Mutating a helical minibinder against the DNA polymerase III chi subunit

The starting design is an 86-residue minibinder that lays three helices against the chi subunit of DNA polymerase III from Burkholderiales. Every structure and every effect on binding described here comes from computation, not experiment.

Target: MARIDFAFGAADRLLVACQTVHRQYLAGRRLLVYCSDTQRLQAFDRLLWTFDDISFVPHVAINDPLAPQTPVLLTRSQPLPPPDSAESWLINLDDGCPQEYGHYTRILEFVSGSDADRQHARLRWRRYQDDGHELKAHDLSQR

Starting design: QEEEEEEEEEIEKEIVELVEELKKLKKKIKQTKDDNDEKIRELRRKFIKIAQELTEEFKKLFKNGDVEKFAEFLKEIFERVSKREQ

Backbone model:
């Protein structure tokens, strides 16, 4: 079973995701970033390079030859169960839930204030809840 | 006491060098608009290696990884490196 943390009230979904990825990378965590939308994942990749001058987060696409040695991976494909599923946390930037997400111990979710983001997030929350996972919500509007 | 201070100074000096190199690589990667040629892949490979070396050096200074202090220290080093370029 996974623990799923929703960070909601974000002014910018992708920026908060970049900040979270940076923090978890510095803490020694391996991360898989999932989004099926090519343009959104490309925007995230560009933002991860630029959001902070002191951010040096090494990241590549999951099919890159450097992926085995890179702690942060980006994928457009549904995340497969990794051999060491306890080693990696899943960062969900998609509108829907990843398939086979139960193989991950932690899933981090991000929700901006937009109506579309909130509607998609409510459906994801409901699905995680119906599947019996532990859900925690973090209000970022005061940050 | 003096030996610990000298060791920390050597680690900090290495960190400064790694940050300088990472800053240069990041700038080159951001400026390179060529479509995925081997030059870009080589720059990214070097960036990944040096970023990992940086985290190993930081672990020597910050036991049990206080991420907030890690980020603050990295900011100080980056500002120091940026002033040298001016």
């Amino acid at each position: 079973m996974a623990r799923i943390d929703f960070a909601f009230g974000a002014a910018d979904r992708l920026l908060v995701a970049c900040q979270t990825v940076h923090r978890q990378y510095l803490a020694g965590r391996r991360l898989l970033v999932y989004c099926s939308d090519t343009q959104r994942l490309q925007a995230f990749d560009r933002l991860l390079w630029t959001f902070d001058d002191i951010s040096f987060v090494p990241h590549v696409a999951i099919n890159d030859p450097l992926a085995p040695q890179t702690p942060v991976l980006l994928t457009r494909s549904q995340p497969l169960p990794p051999p060491d599923s306890a080693e990696s946390w899943l960062i969900n930037l998609d509108d829907g839930c990843p398939q086979e997400y139960g193989h991950y111990t932690r899933i981090l979710e991000f929700v901006s204030g937009s109506d579309a983001d909130r509607q998609h997030a409510r459906l994801r929350w409901r699905r995680y809840q119906d599947d019996g996972h532990e859900l925690k919500a973090h209000d970022l509007s005061q940050r | 006491q003096e030996e610990e201070e000298e060791e920390e100074e050597e680690i900090e000096k290495e960190i400064v060098e790694l940050v300088e190199e990472l800053k240069k690589l990041k700038k080159k990667i951001k400026q390179t608009k060529d479509d995925n040629d081997e030059k870009i892949r080589e720059l990214r490979r070097k960036f990944i290696k040096i970023a990992q070396e940086l985290t190993e050096e930081f672990k020597k200074l910050f036991k049990n990884g206080d991420v907030e202090k890690f980020a603050e220290f990295l900011k100080e080093i980056f500002e120091r490196v940026s002033k040298r370029e001016q």

The binder's first helix meets the target's Trp49 and the loop running from Asp52 to Phe56. Its second helix crosses the target's Trp49, Pro58 and Tyr25, while its third reaches Leu26, Ile54 and Phe56. Each mutant is made from, and compared with, the best design so far, called the template.

1. Q: Lys75, in the binder's third helix, only grazes the target's Ile54. What does K75I do? A: It is predicted to leave binding about the same. Ile75 rests against Ile54, but the binder's Leu74 loses the target's Phe56, among other shifts, so gains and losses may cancel. The starting design remains the template.

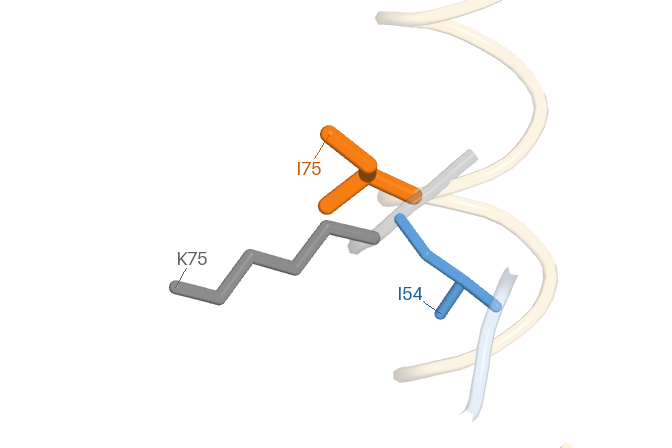
K75I beside the target's Ile54, with the old side chain gray, the new one orange and target residues blue. In every panel, a dashed line is a polar contact in that particular model; a bond that most other predictions lack is treated as absent in the text.

2. Q: The binder's Leu22 lies against the target's Phe56, and its Arg44 against Trp49. How do L22E and R44M fare together? A: The pair is expected to reduce affinity sharply, and no reliable bound arrangement emerges. Pressing a charged glutamate against an aromatic ring is a plausible cost, though the two mutations are not separated.

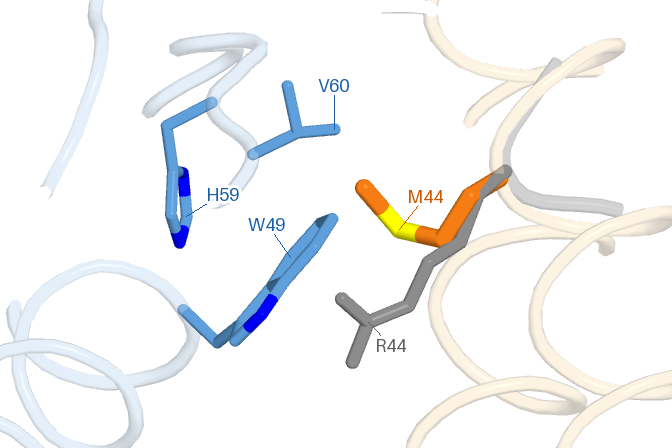
R44M with the target's Trp49, His59 and Val60.

3. Q: Phe47, in the binder's second helix, touches both Trp49 and Phe56 of the target. What follows from F47M? A: Binding is predicted to diminish. Met47 keeps only Trp49, and the binder's first helix loses contacts at Val19, Ile29 and Lys30. A broad, rigid ring probably spans the target's two aromatics better than a flexible chain can.

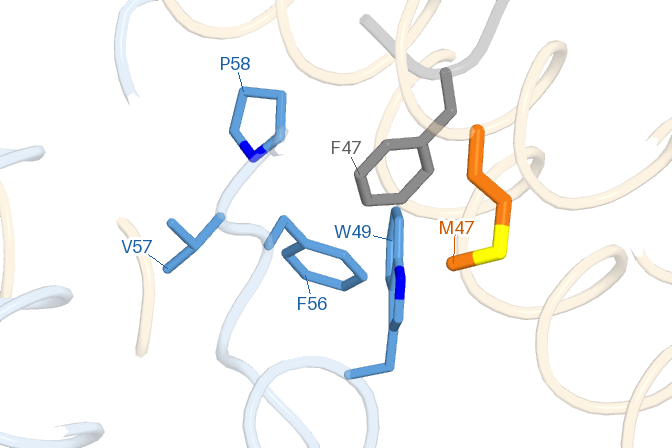
F47M with the target's Trp49, Phe56, Val57 and Pro58.

4. Q: The binder's Ala51 sits against the target's Pro58 and hydrogen-bonds through its backbone to Tyr25, while its Phe70 leans on the target's Leu26. What about A51Y with F70V? A: This mutant is expected to reduce affinity. Tyr51 reaches Phe56 and Pro58, but Val70 has no lasting hold on the target. The binder shifts, and its Val19, Leu22 and Lys26 all lose their packing with the target's Phe56. Crowding by tyrosine, the shortfall of valine, or both could be responsible.

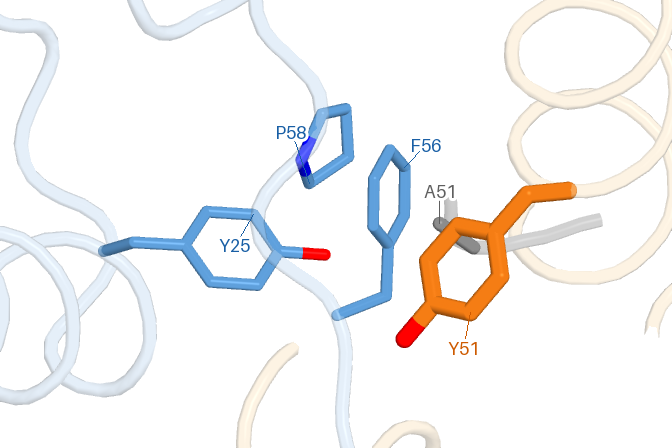
A51Y with the target's Tyr25, Phe56 and Pro58.

5. Q: Suppose F70V, at the contact with the target's Leu26, is paired with L22M, at the contact with its Phe56. What then? A: The combination is predicted to diminish binding. Met22 still meets Phe56, though the binder's Val19 and Lys26 slip off that ring, and Val70 hardly reaches Leu26. Both mutants carrying F70V fall behind, which suggests that valine is too short here without proving it.

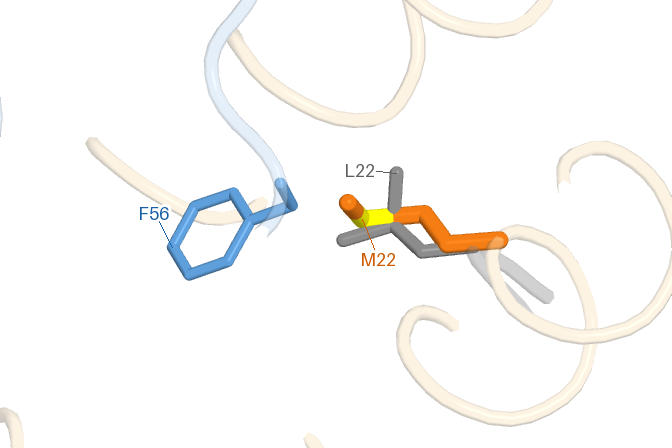
L22M beside the target's Phe56.

6. Q: The binder's Ala71 brushes the target's Leu26 and Ile54, and its Leu22 contacts Phe56. What is the effect of L22P with A71N? A: A large loss of affinity is expected, and the binder cannot be placed with any certainty. Proline lacks the backbone NH that a helix relies on, making it the likelier cause, but Asn71 may contribute. The template is still the starting design.

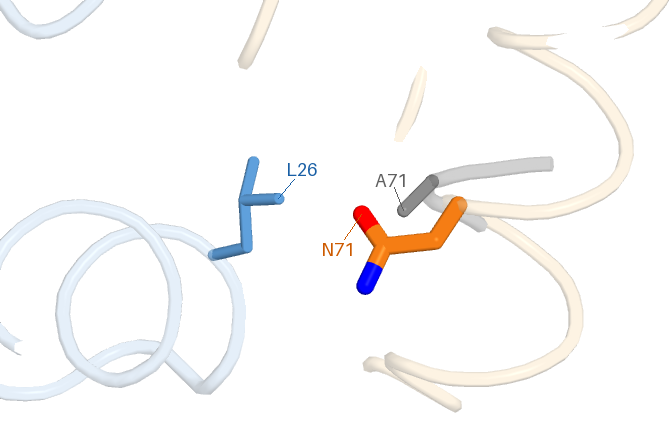
A71N beside the target's Leu26.

7. Q: How does A51S alone change things, at the binder alanine that adjoins the target's Tyr25 and Pro58? A: It is predicted to boost binding. Ser51 keeps alanine's contacts and adds hydrogen bonds to the target's Tyr25 and the backbone of Phe56. A hydroxyl seems small enough to fit while satisfying nearby polar groups. This mutant becomes the template.

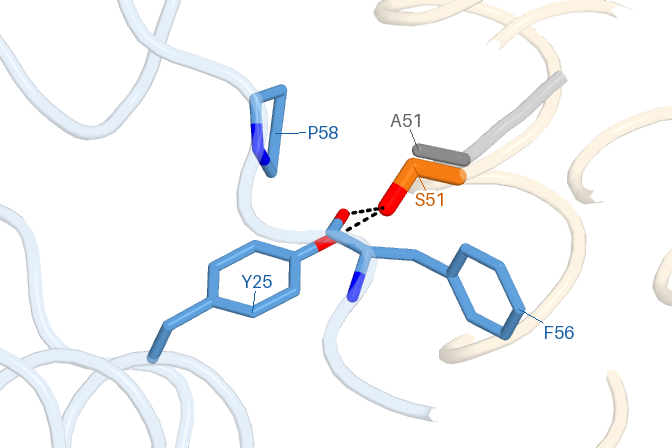
A51S with the target's Tyr25, Phe56 and Pro58.

8. Q: The binder's Ser51 now lies among the target's Tyr25, Phe56 and Pro58. What does S51E bring? A: Glutamate is expected to reduce affinity greatly, leaving no dependable model of the complex. It is longer than serine and charged, and this snug site probably offers it neither room nor a positive partner. Ser51 stays.

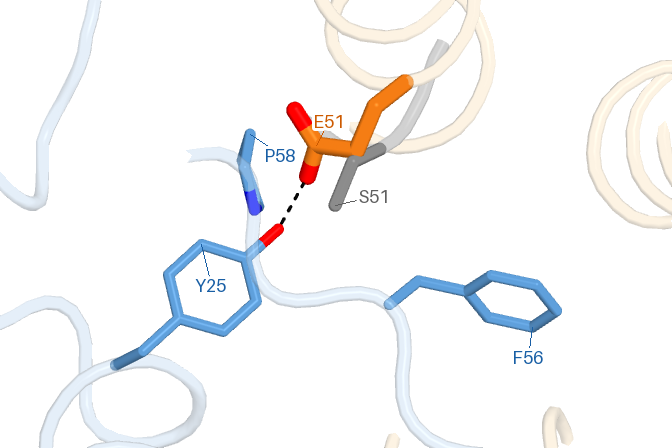
S51E with the target's Tyr25, Phe56 and Pro58.

9. Q: Val67, in the binder's third helix, nestles against the target's Arg23, Leu26 and Ala27. What comes of V67I? A: The mutation is predicted to diminish binding. Ile67 retains Leu26 and Ala27 but loses Arg23, and the binder's Thr55 trades packing against the target's Tyr25 for a hydrogen bond. The extra carbon may sit poorly on this helical surface.

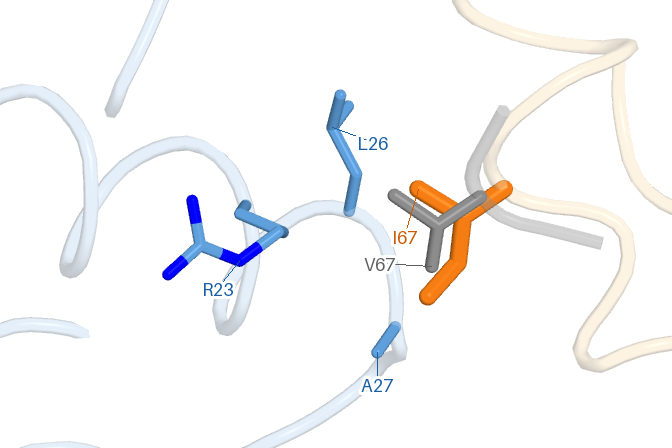
V67I with the target's Arg23, Leu26 and Ala27.

10. Q: In this template, the binder's Arg44 skims the target's Asp45, Trp49, Val60 and Leu66, and its Thr55 rests on Tyr25. How do R44Q and T55Q fare? A: Together they are expected to reduce affinity. Gln44 makes only glancing contact with the target's Trp49 and His59, while Gln55 stays against Tyr25 and gains a hydrogen bond to its backbone. These contacts do not explain the loss.

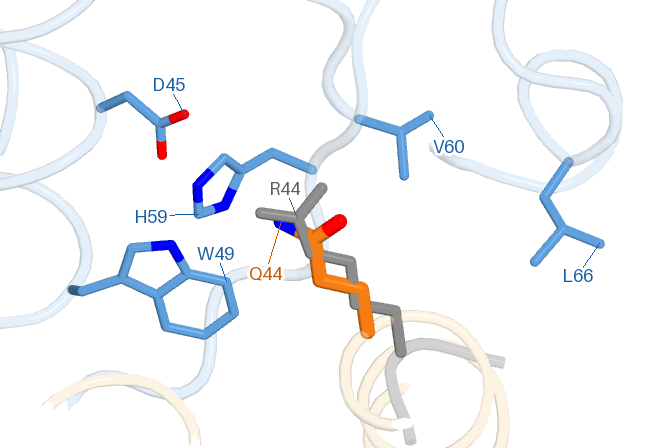
R44Q with the target's Asp45, Trp49, His59, Val60 and Leu66.

11. Q: The binder's Lys26 hydrogen-bonds to the backbone of the target's Trp49, Asp52 and Ser55, and lies along Trp49 and Phe56. Its Phe78 covers the target's Asp53, Ile54 and Phe56. What happens with K26F and F78Q? A: Binding is predicted to diminish drastically, with no trustworthy placement of the binder. A phenylalanine side chain cannot donate hydrogen bonds to the loop's carbonyls, which is a likely reason, although the share due to Gln78 is unknown.

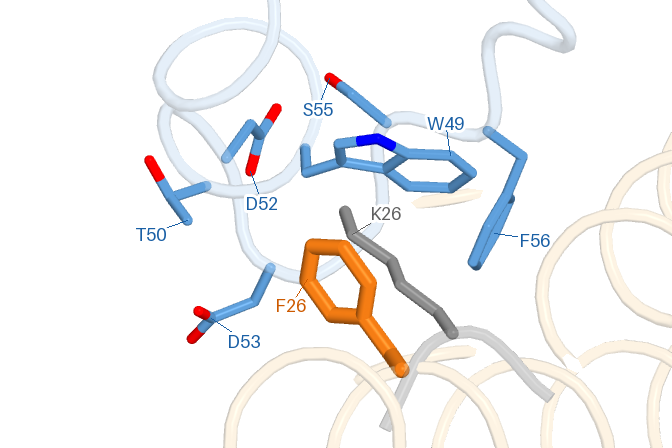
K26F with the target's Trp49, Thr50, Asp52, Asp53, Ser55 and Phe56.

12. Q: What does L22T do on its own, where the binder's leucine meets the target's Phe56? A: A steep drop in affinity is expected. Thr22 makes no consistent contact with the target. The binder's Lys26 and Phe78 also lose their packing with Phe56, and its Ser51 loses the bond to that residue's backbone. Leucine therefore appears to support a whole cluster that the shorter, more polar threonine cannot maintain.

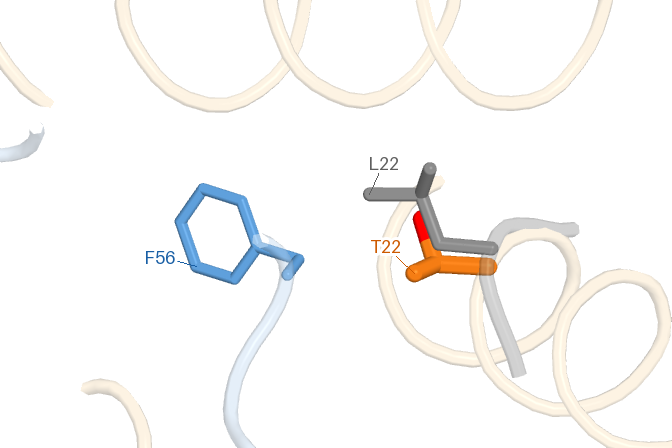
L22T beside the target's Phe56.

13. Q: The binder's Gln52 hydrogen-bonds to the backbone of the target's Gln69 and touches Pro71. What if Q52E accompanies L22F, at the contact with the target's Phe56? A: The pair is predicted to diminish binding severely, and the modelled complex is unreliable. Phenylalanine may be too bulky for leucine's space, and charged glutamate cannot donate a hydrogen bond as glutamine does. Either could account for the result.

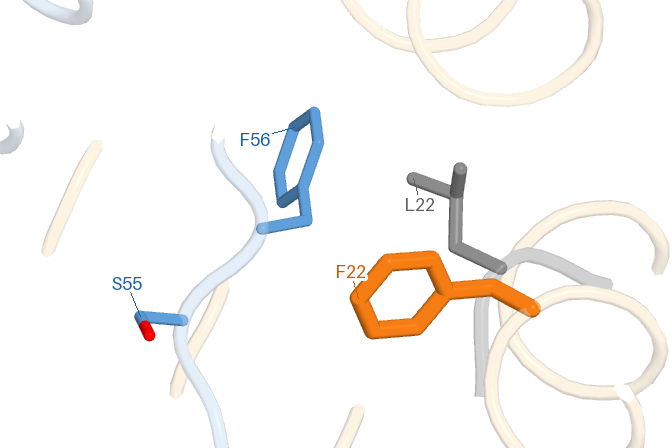
L22F with the target's Ser55 and Phe56.

14. Q: The binder's Phe78 lies over the target's Asp53, Ile54 and Phe56. What is the outcome of F78R? A: It is expected to enhance affinity. Arg78 forms salt bridges with the target's Asp52 and Asp53 while staying against Ile54. The binder's Lys23 and Ser51 now press on the target's Phe56, although Ser51 gives up its bond to that backbone. A long, positive side chain apparently suits this acidic stretch better than a ring. The new template carries A51S and F78R.

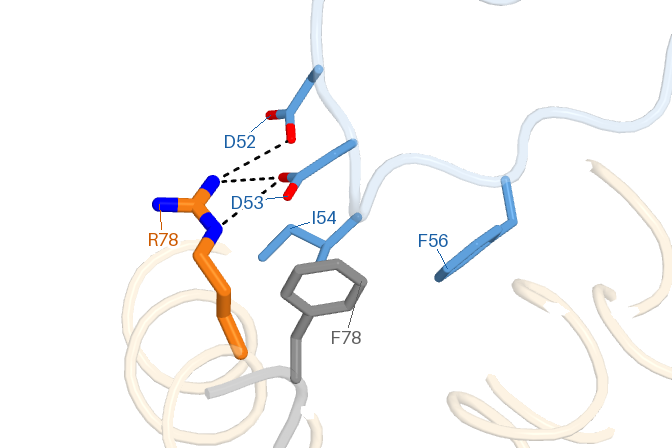
F78R with the target's Asp52, Asp53, Ile54 and Phe56.

15. Q: The binder's Val19 touches the target's Phe56, while its Ala71 has no persistent contact in this template. How do V19F and A71K perform? A: The two are predicted to boost binding. Phe19 reaches the target's Ile54 as well as Phe56, and Lys71 lies against Leu26, albeit near the like charge of the target's Arg23. The binder's Arg78 loses its bridge to Asp52, and its Thr55 switches to a hydrogen bond with Tyr25. Wider nonpolar contact may outweigh the costs, but neither mutation can be credited alone. Both join the template.

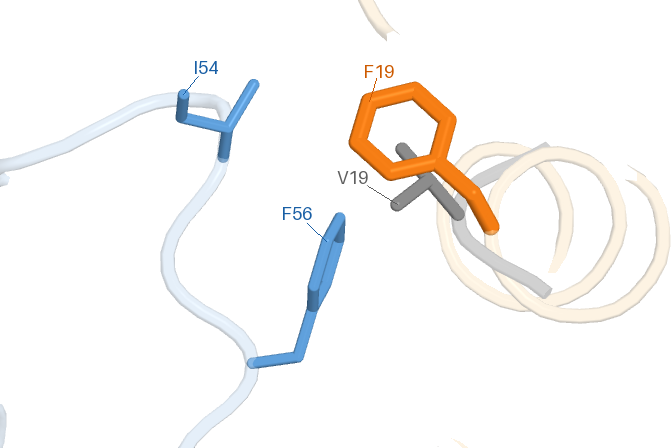
V19F with the target's Ile54 and Phe56.

16. Q: The binder's Lys26 still bonds to the backbone of the target's Trp49, Asp52 and Ser55. What does K26R do? A: Arginine is expected to reduce affinity markedly, and no convincing bound structure results. Since the charge is preserved, shape is the likely issue: lysine's compact tip may fit among carbonyls that a broad, flat guanidinium cannot match. The template keeps Lys26.

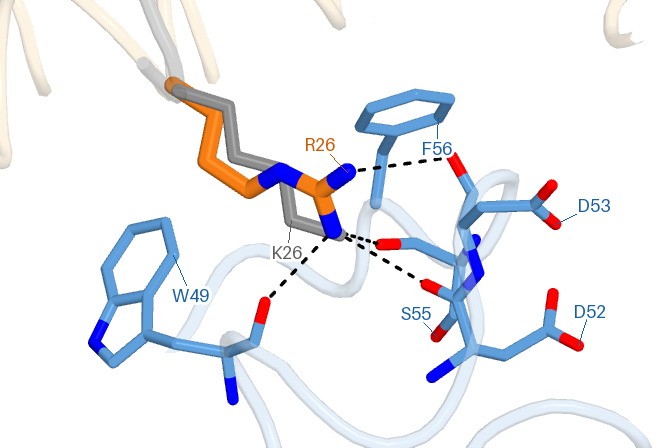
K26R with the target's Trp49, Asp52, Asp53, Ser55 and Phe56.

The best design overall carries V19F, A51S, A71K and F78R. It is expected to enhance affinity greatly over the starting design, and its interface is modelled with confidence.

Final design: QEEEEEEEEEIEKEIVELFEELKKLKKKIKQTKDDNDEKIRELRRKFIKISQELTEEFKKLFKNGDVEKFKEFLKEIRERVSKREQ

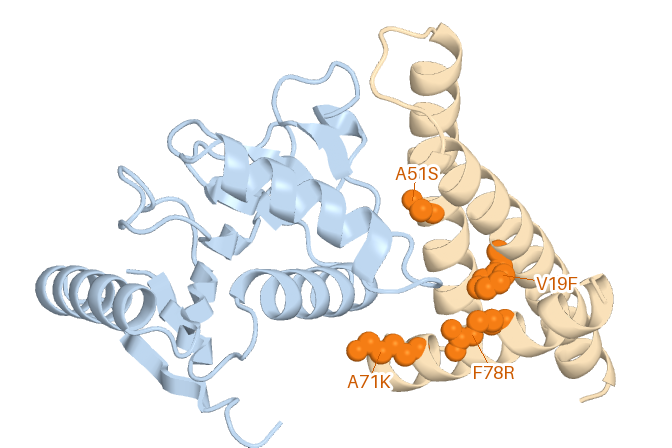
The final complex, with the target pale blue, the binder pale orange and the side chains that differ from the start as orange spheres.

What does this target want from a binder? The predictions favor a close nonpolar fit around its Phe56 and Trp49, supplied by leucine at binder position 22 and phenylalanine at 47, with lysine at 26 bonding to the loop's backbone. They favor a small side chain, best serine among those tried, at binder position 51 beside the target's Tyr25 and Pro58, and arginine at 78 facing Asp53. Around the target's Leu26, they support keeping the binder's Val67 and, less certainly, Phe70. Phe19 and Lys71 are favored in the binder as a pair.

The predictions argue against shortening the binder's Leu22 to threonine, and no mutant replacing that leucine improves. They also discourage glutamate, and perhaps any bulky residue, at binder position 51. Even the conservative swaps K26R, F47M and V67I are predicted to diminish binding, so these positions seem to need the matching shape as well as the matching chemistry.